# Side-chain changes in a nanobody against a LuxR-type helix-turn-helix protein

The target is an HTH luxR-type domain-containing protein from a Dehalococcoidia bacterium.

Target sequence: MPASRYHELPPRLRPVLVELIKGQTNAEIASSCALTVHTIEKYVSDLLAFFQCRNRTELISRTLRGEFGDLTDFGEVSV

Starting nanobody, numbered sequentially along the chain: EVQLQASGGGLVQAGGSLRLSCAASRSIRNLLIMGWYRQAPGKQRELVASIFDDGITDYPDSVKGRFAISRDNAENTVYLQMNSLKPEDTAVYYCNTLTFALRRFWGQGTQVTVSS

The two are predicted to dock like this:
Amino acid sequence: MPASRYHELPPRLRPVLVELIKGQTNAEIASSCALTVHTIEKYVSDLLAFFQCRNRTELISRTLRGEFGDLTDFGEVSV
Amino acid sequence: EVQLQASGGGLVQAGGSLRLSCAASRSIRNLLIMGWYRQAPGKQRELVASIFDDGITDYPDSVKGRFAISRDNAENTVYLQMNSLKPEDTAVYYCNTLTFALRRFWGQGTQVTVSS
Repeated sequence: MPASRYHELPPRLRPVLVELIKGQTNAEIASSCALTVHTIEKYVSDLLAFFQCRNRTELISRTLRGEFGDLTDFGEVSV
Repeated sequence: EVQLQASGGGLVQAGGSLRLSCAASRSIRNLLIMGWYRQAPGKQRELVASIFDDGITDYPDSVKGRFAISRDNAENTVYLQMNSLKPEDTAVYYCNTLTFALRRFWGQGTQVTVSS
């Protein structure tokens, strides 16, 4: 059976995805992840490419529907 | 469960250098991100440097080229080398970490004071 897509996600992108699906802005994600806003902008683009989503709304929606697997693969996730 | 000890702060004249240390209670190979923040009186806390487990670093423009974050896996320690210090760098500096389980832990602050 295919495993979740999350274990293939580069680790640097994982915390960004978790904060993004909570509905955080790029500035809020930057603060939460100890990264600059410029880096968050780049990583959101990388996430869209990895999951083949057109925009962050699609990424959030498909993630919350479980289309890419179980988010608990990253460990504890607060939503 | 991750305890962080920041040290190395002090008083320094403008143009001088300091190196801060952040020692972790567990192997830093198991920590996804280590970072340094600072907070001056009356100001919001701001990121000054971060380093990933694989060595990728990130800096805001205010310190880029003057500050360097590095890691020593054998010592379970992350360092912040601060060069060309300015009075504006005066703040309490804090280290923190985000684990691979995406849990965040903070160390106690260390005071850095840069006199003109």

All structures and binding outcomes here are computer predictions rather than measurements.

## 1. Isoleucine 33 to valine

The binder's Ile33, in CDR1, only grazes the target's Cys33 and Ala34. Shortening it to valine is predicted to weaken binding, and the starting design remains the running best. The variant has no reliably modelled placement, and such faint original contacts do little to explain the loss.

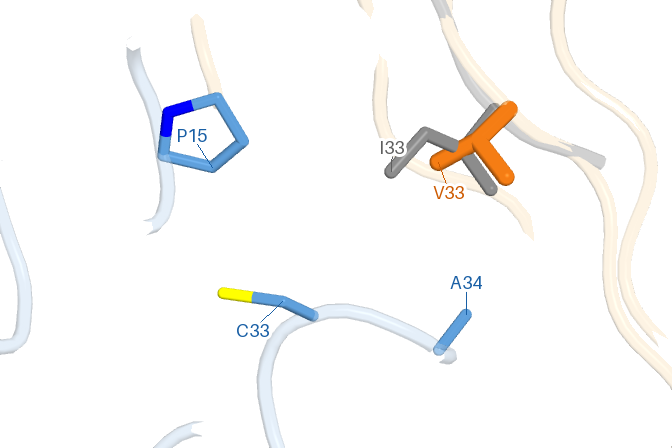
Isoleucine 33 to valine near the target's Pro15, Cys33 and Ala34, with the old side chain gray, the new one orange and target residues blue. Each close-up shows one of several predicted models, with close polar atoms joined by dashes; only those that persist from model to model count as bonds in the text.

## 2. Leucine 102 to arginine

In CDR3, Leu102 rests against the target's Pro15 and Val18. Arginine here is computed to be unfavorable and is dropped. Its contacts are uncertain, but a charged group probably suits this nonpolar patch of helix poorly.

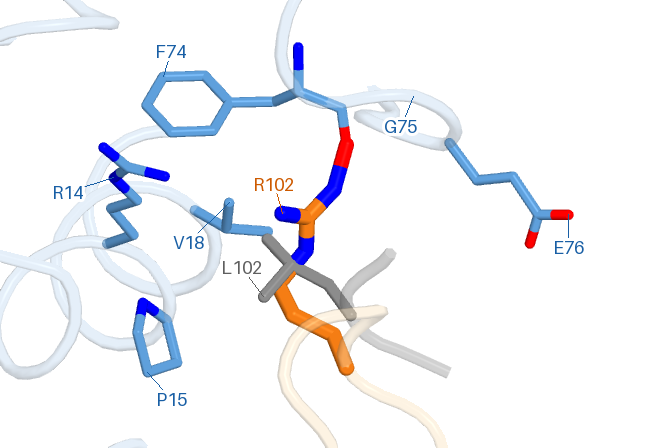
Leucine 102 to arginine, with the target's Arg14, Pro15, Val18 and Phe74.

## 3. Aspartate 58 to tryptophan

Asp58 of CDR2 hydrogen-bonds to the backbone of the target's Thr36 and the side chains of Thr36 and Thr39. Tryptophan is predicted to impair binding severely, so aspartate stays. No dependable complex emerges, but a bulky indole could hardly replace a carboxylate as the acceptor for these bonds.

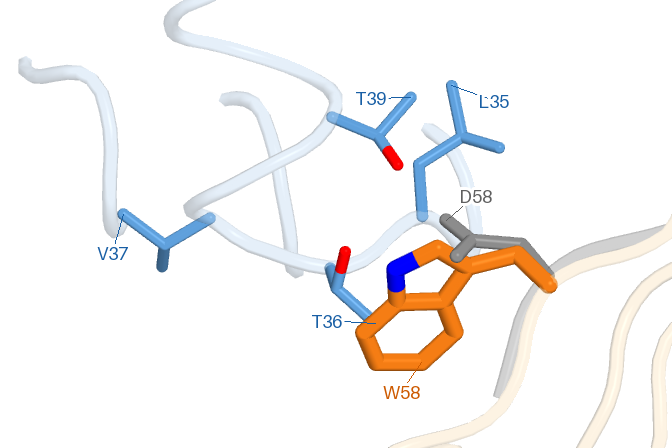
Aspartate 58 to tryptophan, overlaid on the earlier design's pose beside the target's Leu35, Thr36 and Thr39.

## 4. Isoleucine 33 to aspartate

This step puts a charge on the binder's Ile33, at the edge of the target's Cys33 and Ala34. The change is predicted to be strongly deleterious and is discarded. The binding geometry is unresolved, though a carboxylate would plausibly pay for shedding water in these largely nonpolar surroundings.

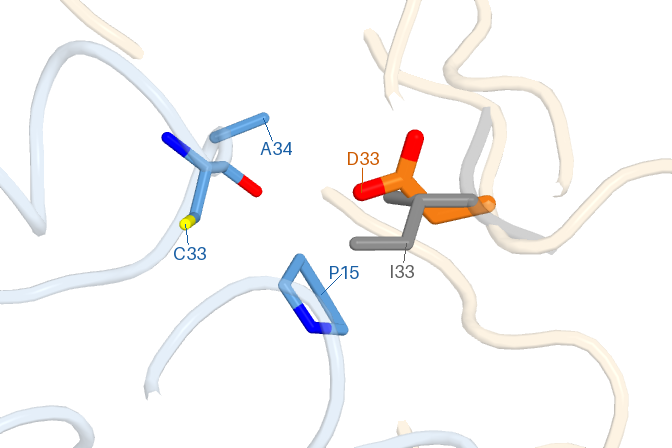
Isoleucine 33 to aspartate, superimposed on the earlier design's pose near the target's Pro15, Cys33 and Ala34.

## 5. Leucine 32 to phenylalanine

Leu32 of CDR1 lies against the target's Pro11 and Pro15. The model predicts that phenylalanine weakens binding, and leucine is retained. The variant cannot be placed with confidence; a rigid ring may fit these prolines less well than a smaller, branched chain.

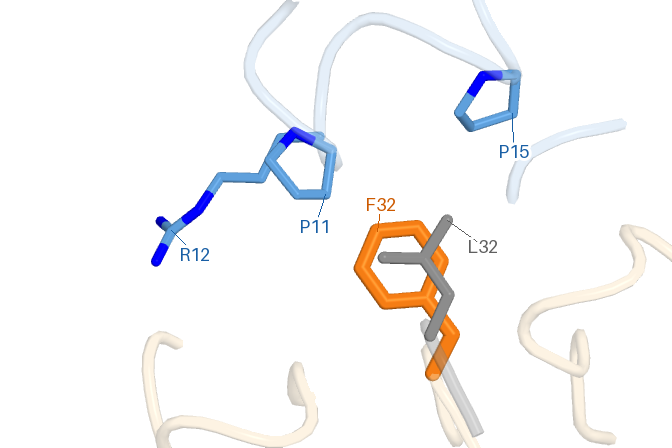
Leucine 32 to phenylalanine, with the target's Pro11, Arg12 and Pro15.

## 6. Arginine 104 to threonine

Arg104, in CDR3, donates a hydrogen bond to the backbone of the target's Ser32. Threonine is predicted to strengthen binding greatly, and this variant becomes the running best. Thr104 makes no persistent contact with the target, so new contacts there cannot explain the gain. Perhaps arginine's bond does not repay the cost of immobilizing a long, charged chain, or threonine better supports the loop's shape.

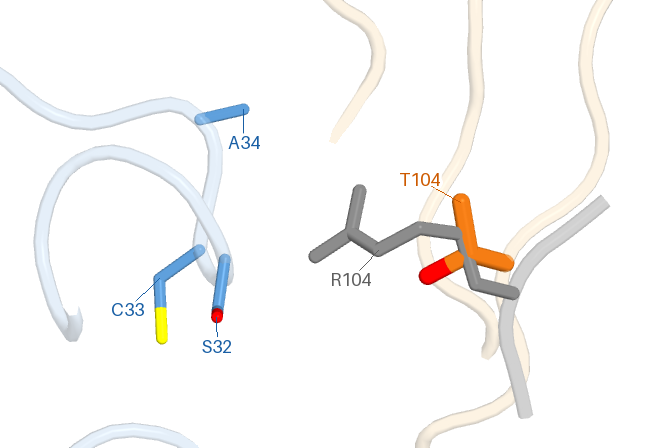
Arginine 104 to threonine, near the target's Ser32, Cys33 and Ala34.

## 7. Leucine 98 to phenylalanine

Leu98 of CDR3 touches the target's Pro15. Enlarging it to phenylalanine is computed to be highly unfavorable, and the running best stands. With no trustworthy structure for the variant, crowding by the ring is only a likely explanation.

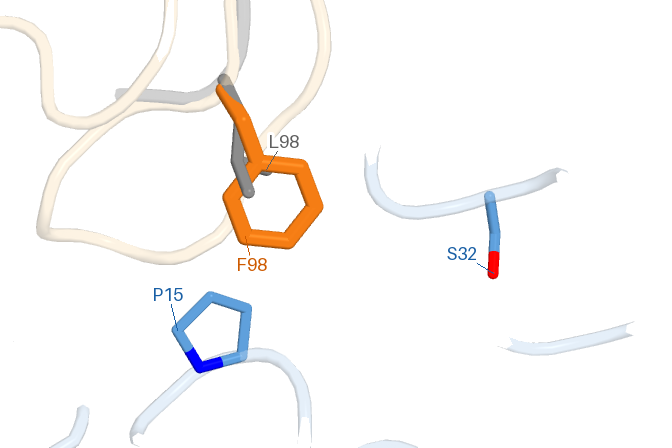
Leucine 98 to phenylalanine, with the target's Pro15 and Ser32.

## 8. Aspartate 58 to glycine

In the running best, Asp58 nestles against the target's Leu35, Thr36 and Thr39 and hydrogen-bonds to both threonines. Removing its side chain is predicted to weaken binding sharply, and glycine is rejected. The complex becomes uncertain. Since glycine adds no bulk, this result points to the value of the carboxylate itself.

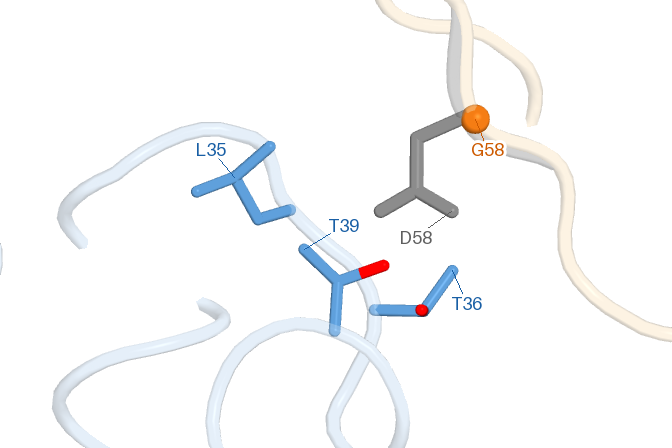
Aspartate 58 to glycine, laid over the earlier design's pose with the target's Leu35, Thr36 and Thr39.

## 9. Phenylalanine 52 to glutamine

The ring of Phe52, in CDR2, leans on the target's Arg12 and Leu35. Glutamine is predicted to improve binding and joins Thr104 in the running best. Gln52 hydrogen-bonds to the target's Tyr43. Elsewhere, the binder's Ile33 gains contact with Leu35, its Tyr37 bonds to the Ser31 backbone, and its Leu102 reaches Phe74. The benefit may come from both the new polar pairing and a closer fit once the ring is gone.

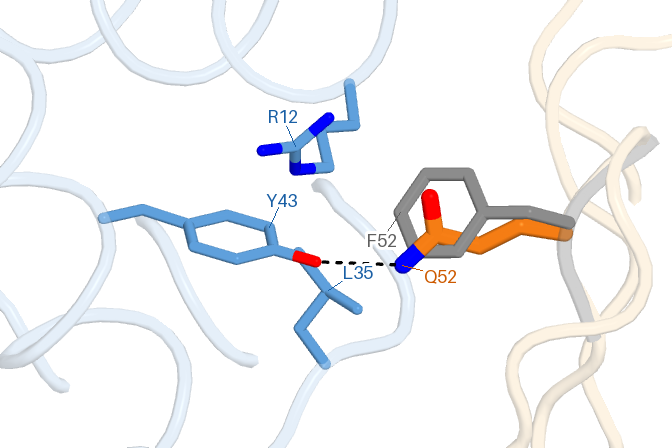
Phenylalanine 52 to glutamine, with the target's Arg12, Leu35 and Tyr43.

## 10. Phenylalanine 100 to leucine

Phe100 of CDR3 covers the target's Pro11. Leucine is predicted to be deleterious and is not kept. It makes only glancing contact with the proline, suggesting that this position needs the reach and broad face of a ring.

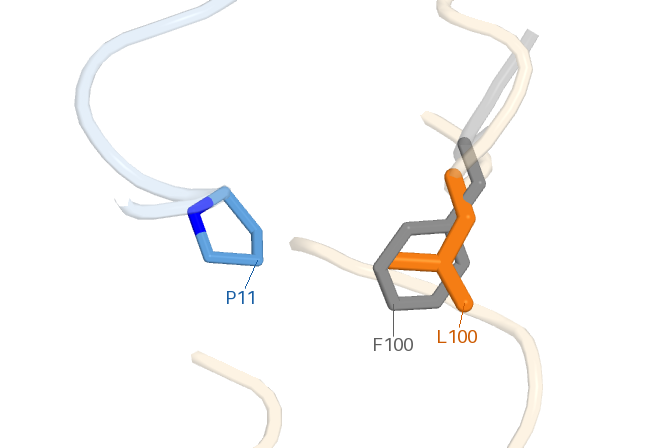
Phenylalanine 100 to leucine, beside the target's Pro11.

## 11. Leucine 102 to isoleucine

Leu102 now contacts the target's Pro15, Val18, Phe74 and Val77. Its isomer isoleucine is predicted to be neutral, so the running best keeps leucine. Ile102 holds on to Pro15 and Phe74 and trades the valines for Arg14. The patch seems to accept either shape of a medium-sized hydrophobic chain.

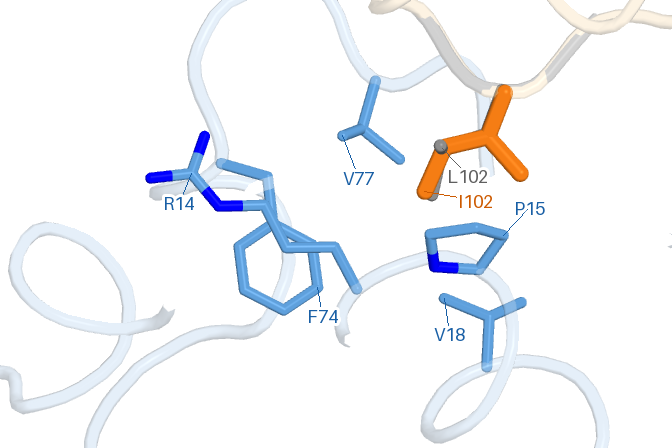
Leucine 102 to isoleucine, among the target's Arg14, Pro15, Val18, Phe74 and Val77.

## 12. Aspartate 58 to glutamate

This change lengthens Asp58, the binder's link to the target's Thr36 and Thr39, by a methylene. It is computed to be very unfavorable and is set aside. Glu58 keeps the same hydrogen bonds and adds contact with Leu35 and Thr39, so the contacts do not account for the loss. The longer chain may make those bonds only at a cost in strain or flexibility.

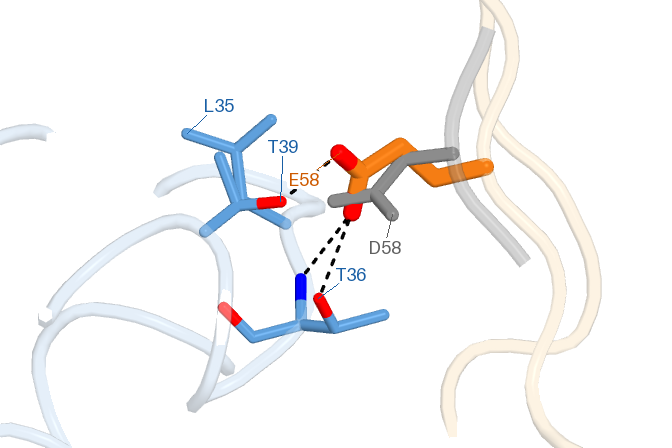
Aspartate 58 to glutamate, with the target's Leu35, Thr36 and Thr39.

## 13. Isoleucine 33 to methionine

The binder's Ile33 now sits against the target's Leu35. Methionine is predicted to impair binding, and isoleucine stays. Met33 touches Ala34 as well as Leu35, yet the wider contact does not pay. With valine also unfavorable, the site appears to select for isoleucine's particular length and branching.

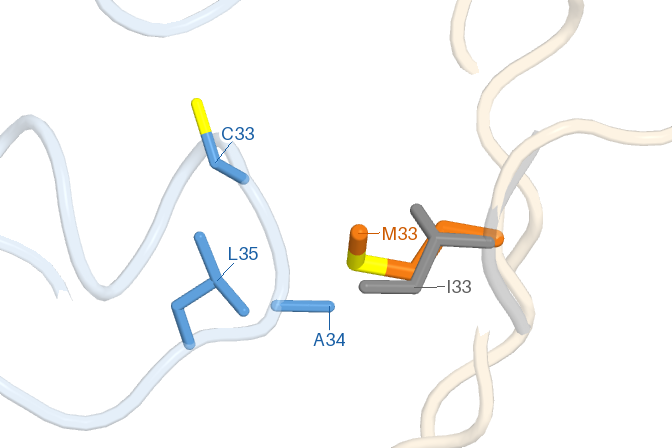
Isoleucine 33 to methionine, with the target's Cys33, Ala34 and Leu35.

## 14. Leucine 98 to isoleucine

Here the branch point moves in Leu98, which contacts the target's Pro15. The change is predicted to be beneficial and enters the running best alongside Gln52 and Thr104. Ile98 lies against the target's Cys33 instead. Taken with the phenylalanine result, this suggests a tight space that suits a compact chain branched near the backbone.

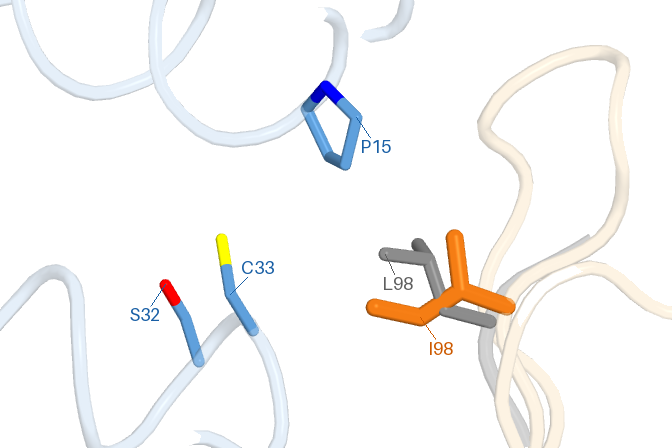
Leucine 98 to isoleucine, with the target's Pro15, Ser32 and Cys33.

## 15. Serine 50 to tyrosine

Ser50 of CDR2 touches the target's Ala34 and hydrogen-bonds to its backbone. A large loss of binding is predicted for tyrosine, which is not adopted. The model finds no convincing arrangement. Tyrosine has a hydroxyl too, but probably holds it too far out, on a ring too big for the gap.

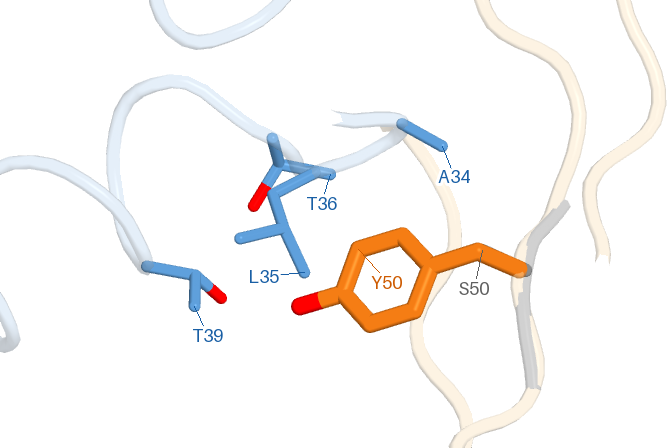
Serine 50 to tyrosine, overlaid on the earlier design's pose by the target's Ala34, Leu35 and Thr36.

## 16. Isoleucine 33 to tyrosine

In the running best, the binder's Ile33 meets the target's Ala34 and Leu35. Tyrosine is predicted to weaken binding greatly and is discarded. Tyr33 keeps these contacts, reaches Arg12 and Pro15, and bonds to the Arg12 backbone. However, the binder's Tyr37 loses its bond to the Ser31 backbone and its packing against Ala34. The ring apparently makes room for itself at the framework's expense.

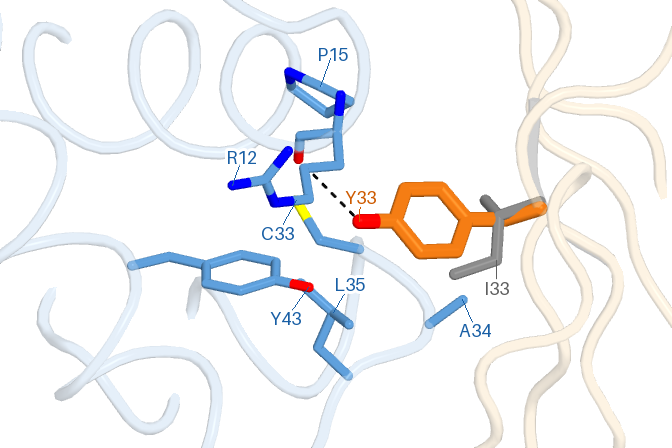
Isoleucine 33 to tyrosine, among the target's Arg12, Pro15, Ala34 and Leu35.

## 17. Serine 50 to methionine

This step gives a flexible, nonpolar chain to Ser50, which bonds to the backbone of the target's Ala34. Methionine is computed to be strongly unfavorable, leaving the running best unchanged. Its placement is unreliable, but both replacements are consistent with a need for a short polar side chain.

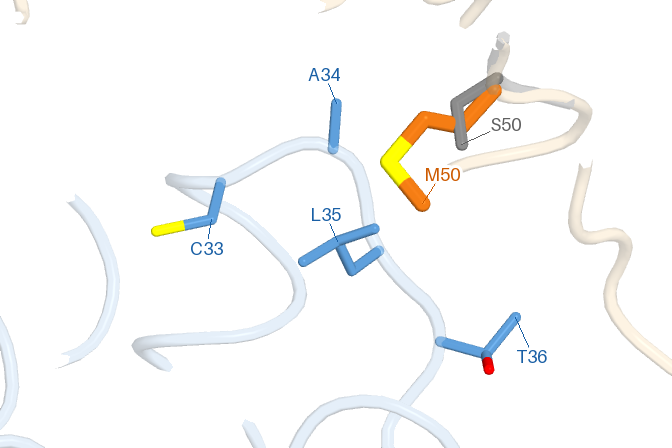
Serine 50 to methionine, superimposed on the earlier design's pose with the target's Cys33, Ala34, Leu35 and Thr36.

## 18. Leucine 102 to glycine

Leu102 now lies against the target's Arg14, Pro15 and Phe74. Glycine is predicted to impair binding severely, so leucine remains. Gly102 has no lasting contact with the target. The likely cost is lost hydrophobic packing, which isoleucine preserves, and the loop may also become more mobile.

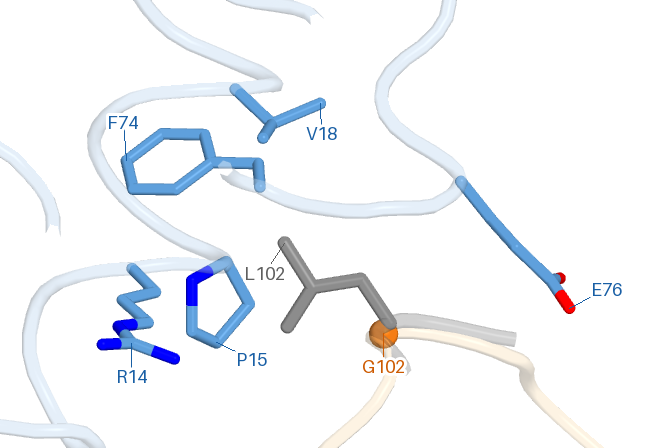
Leucine 102 to glycine, with the target's Arg14, Pro15, Val18 and Phe74.

## 19. Alanine 101 to methionine

Ala101 of CDR3 just brushes the target's Phe74 and Glu76. Methionine is predicted to leave binding about the same and is not carried forward. Met101 touches Gly75, probably too shallow a contact at the rim to matter.

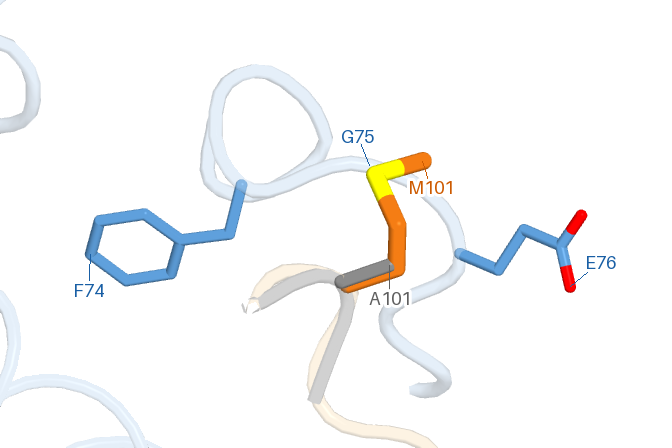
Alanine 101 to methionine, near the target's Phe74, Gly75 and Glu76.

## What the predictions favor

The best design overall combines arginine 104 to threonine, phenylalanine 52 to glutamine and leucine 98 to isoleucine. Its interface is modelled with confidence, and it is predicted to bind far better than the start.

Final sequence: EVQLQASGGGLVQAGGSLRLSCAASRSIRNLLIMGWYRQAPGKQRELVASIQDDGITDYPDSVKGRFAISRDNAENTVYLQMNSLKPEDTAVYYCNTITFALRTFWGQGTQVTVSS

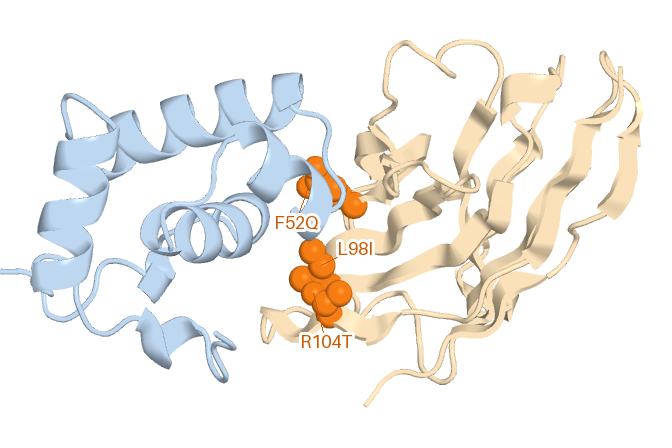
The final complex, with the target pale blue, the binder pale orange and the side chains that differ from the start as orange spheres.

Around the target's Ala34 to Thr36 loop, the predictions favor short polar side chains: Ser50 for the Ala34 backbone, and Asp58 for Thr36 and nearby Thr39, where even glutamate does poorly. The binder's Ile33 and its untested framework residues Tyr37 and Leu47 pack along the same loop, with Tyr37 also bonding to the backbone. Beside them, Gln52 supplies a polar partner for the target's Tyr43.

The target's helical surfaces call for nonpolar side chains of the right size: Leu32 across Pro11 and Pro15, Phe100 on Pro11, Ile98 against Cys33, and leucine or isoleucine at 102 over Pro15 and Phe74. Threonine is preferred to arginine at binder position 104, despite making no steady contact.

The predictions argue against aromatic rings at binder positions 32, 33, 50, 58 and 98, charge at 33 or 102, and trimming the side chains at 33, 58, 100 or 102. They favor a close fit that preserves the existing interface over a longer side chain that simply touches more of the target.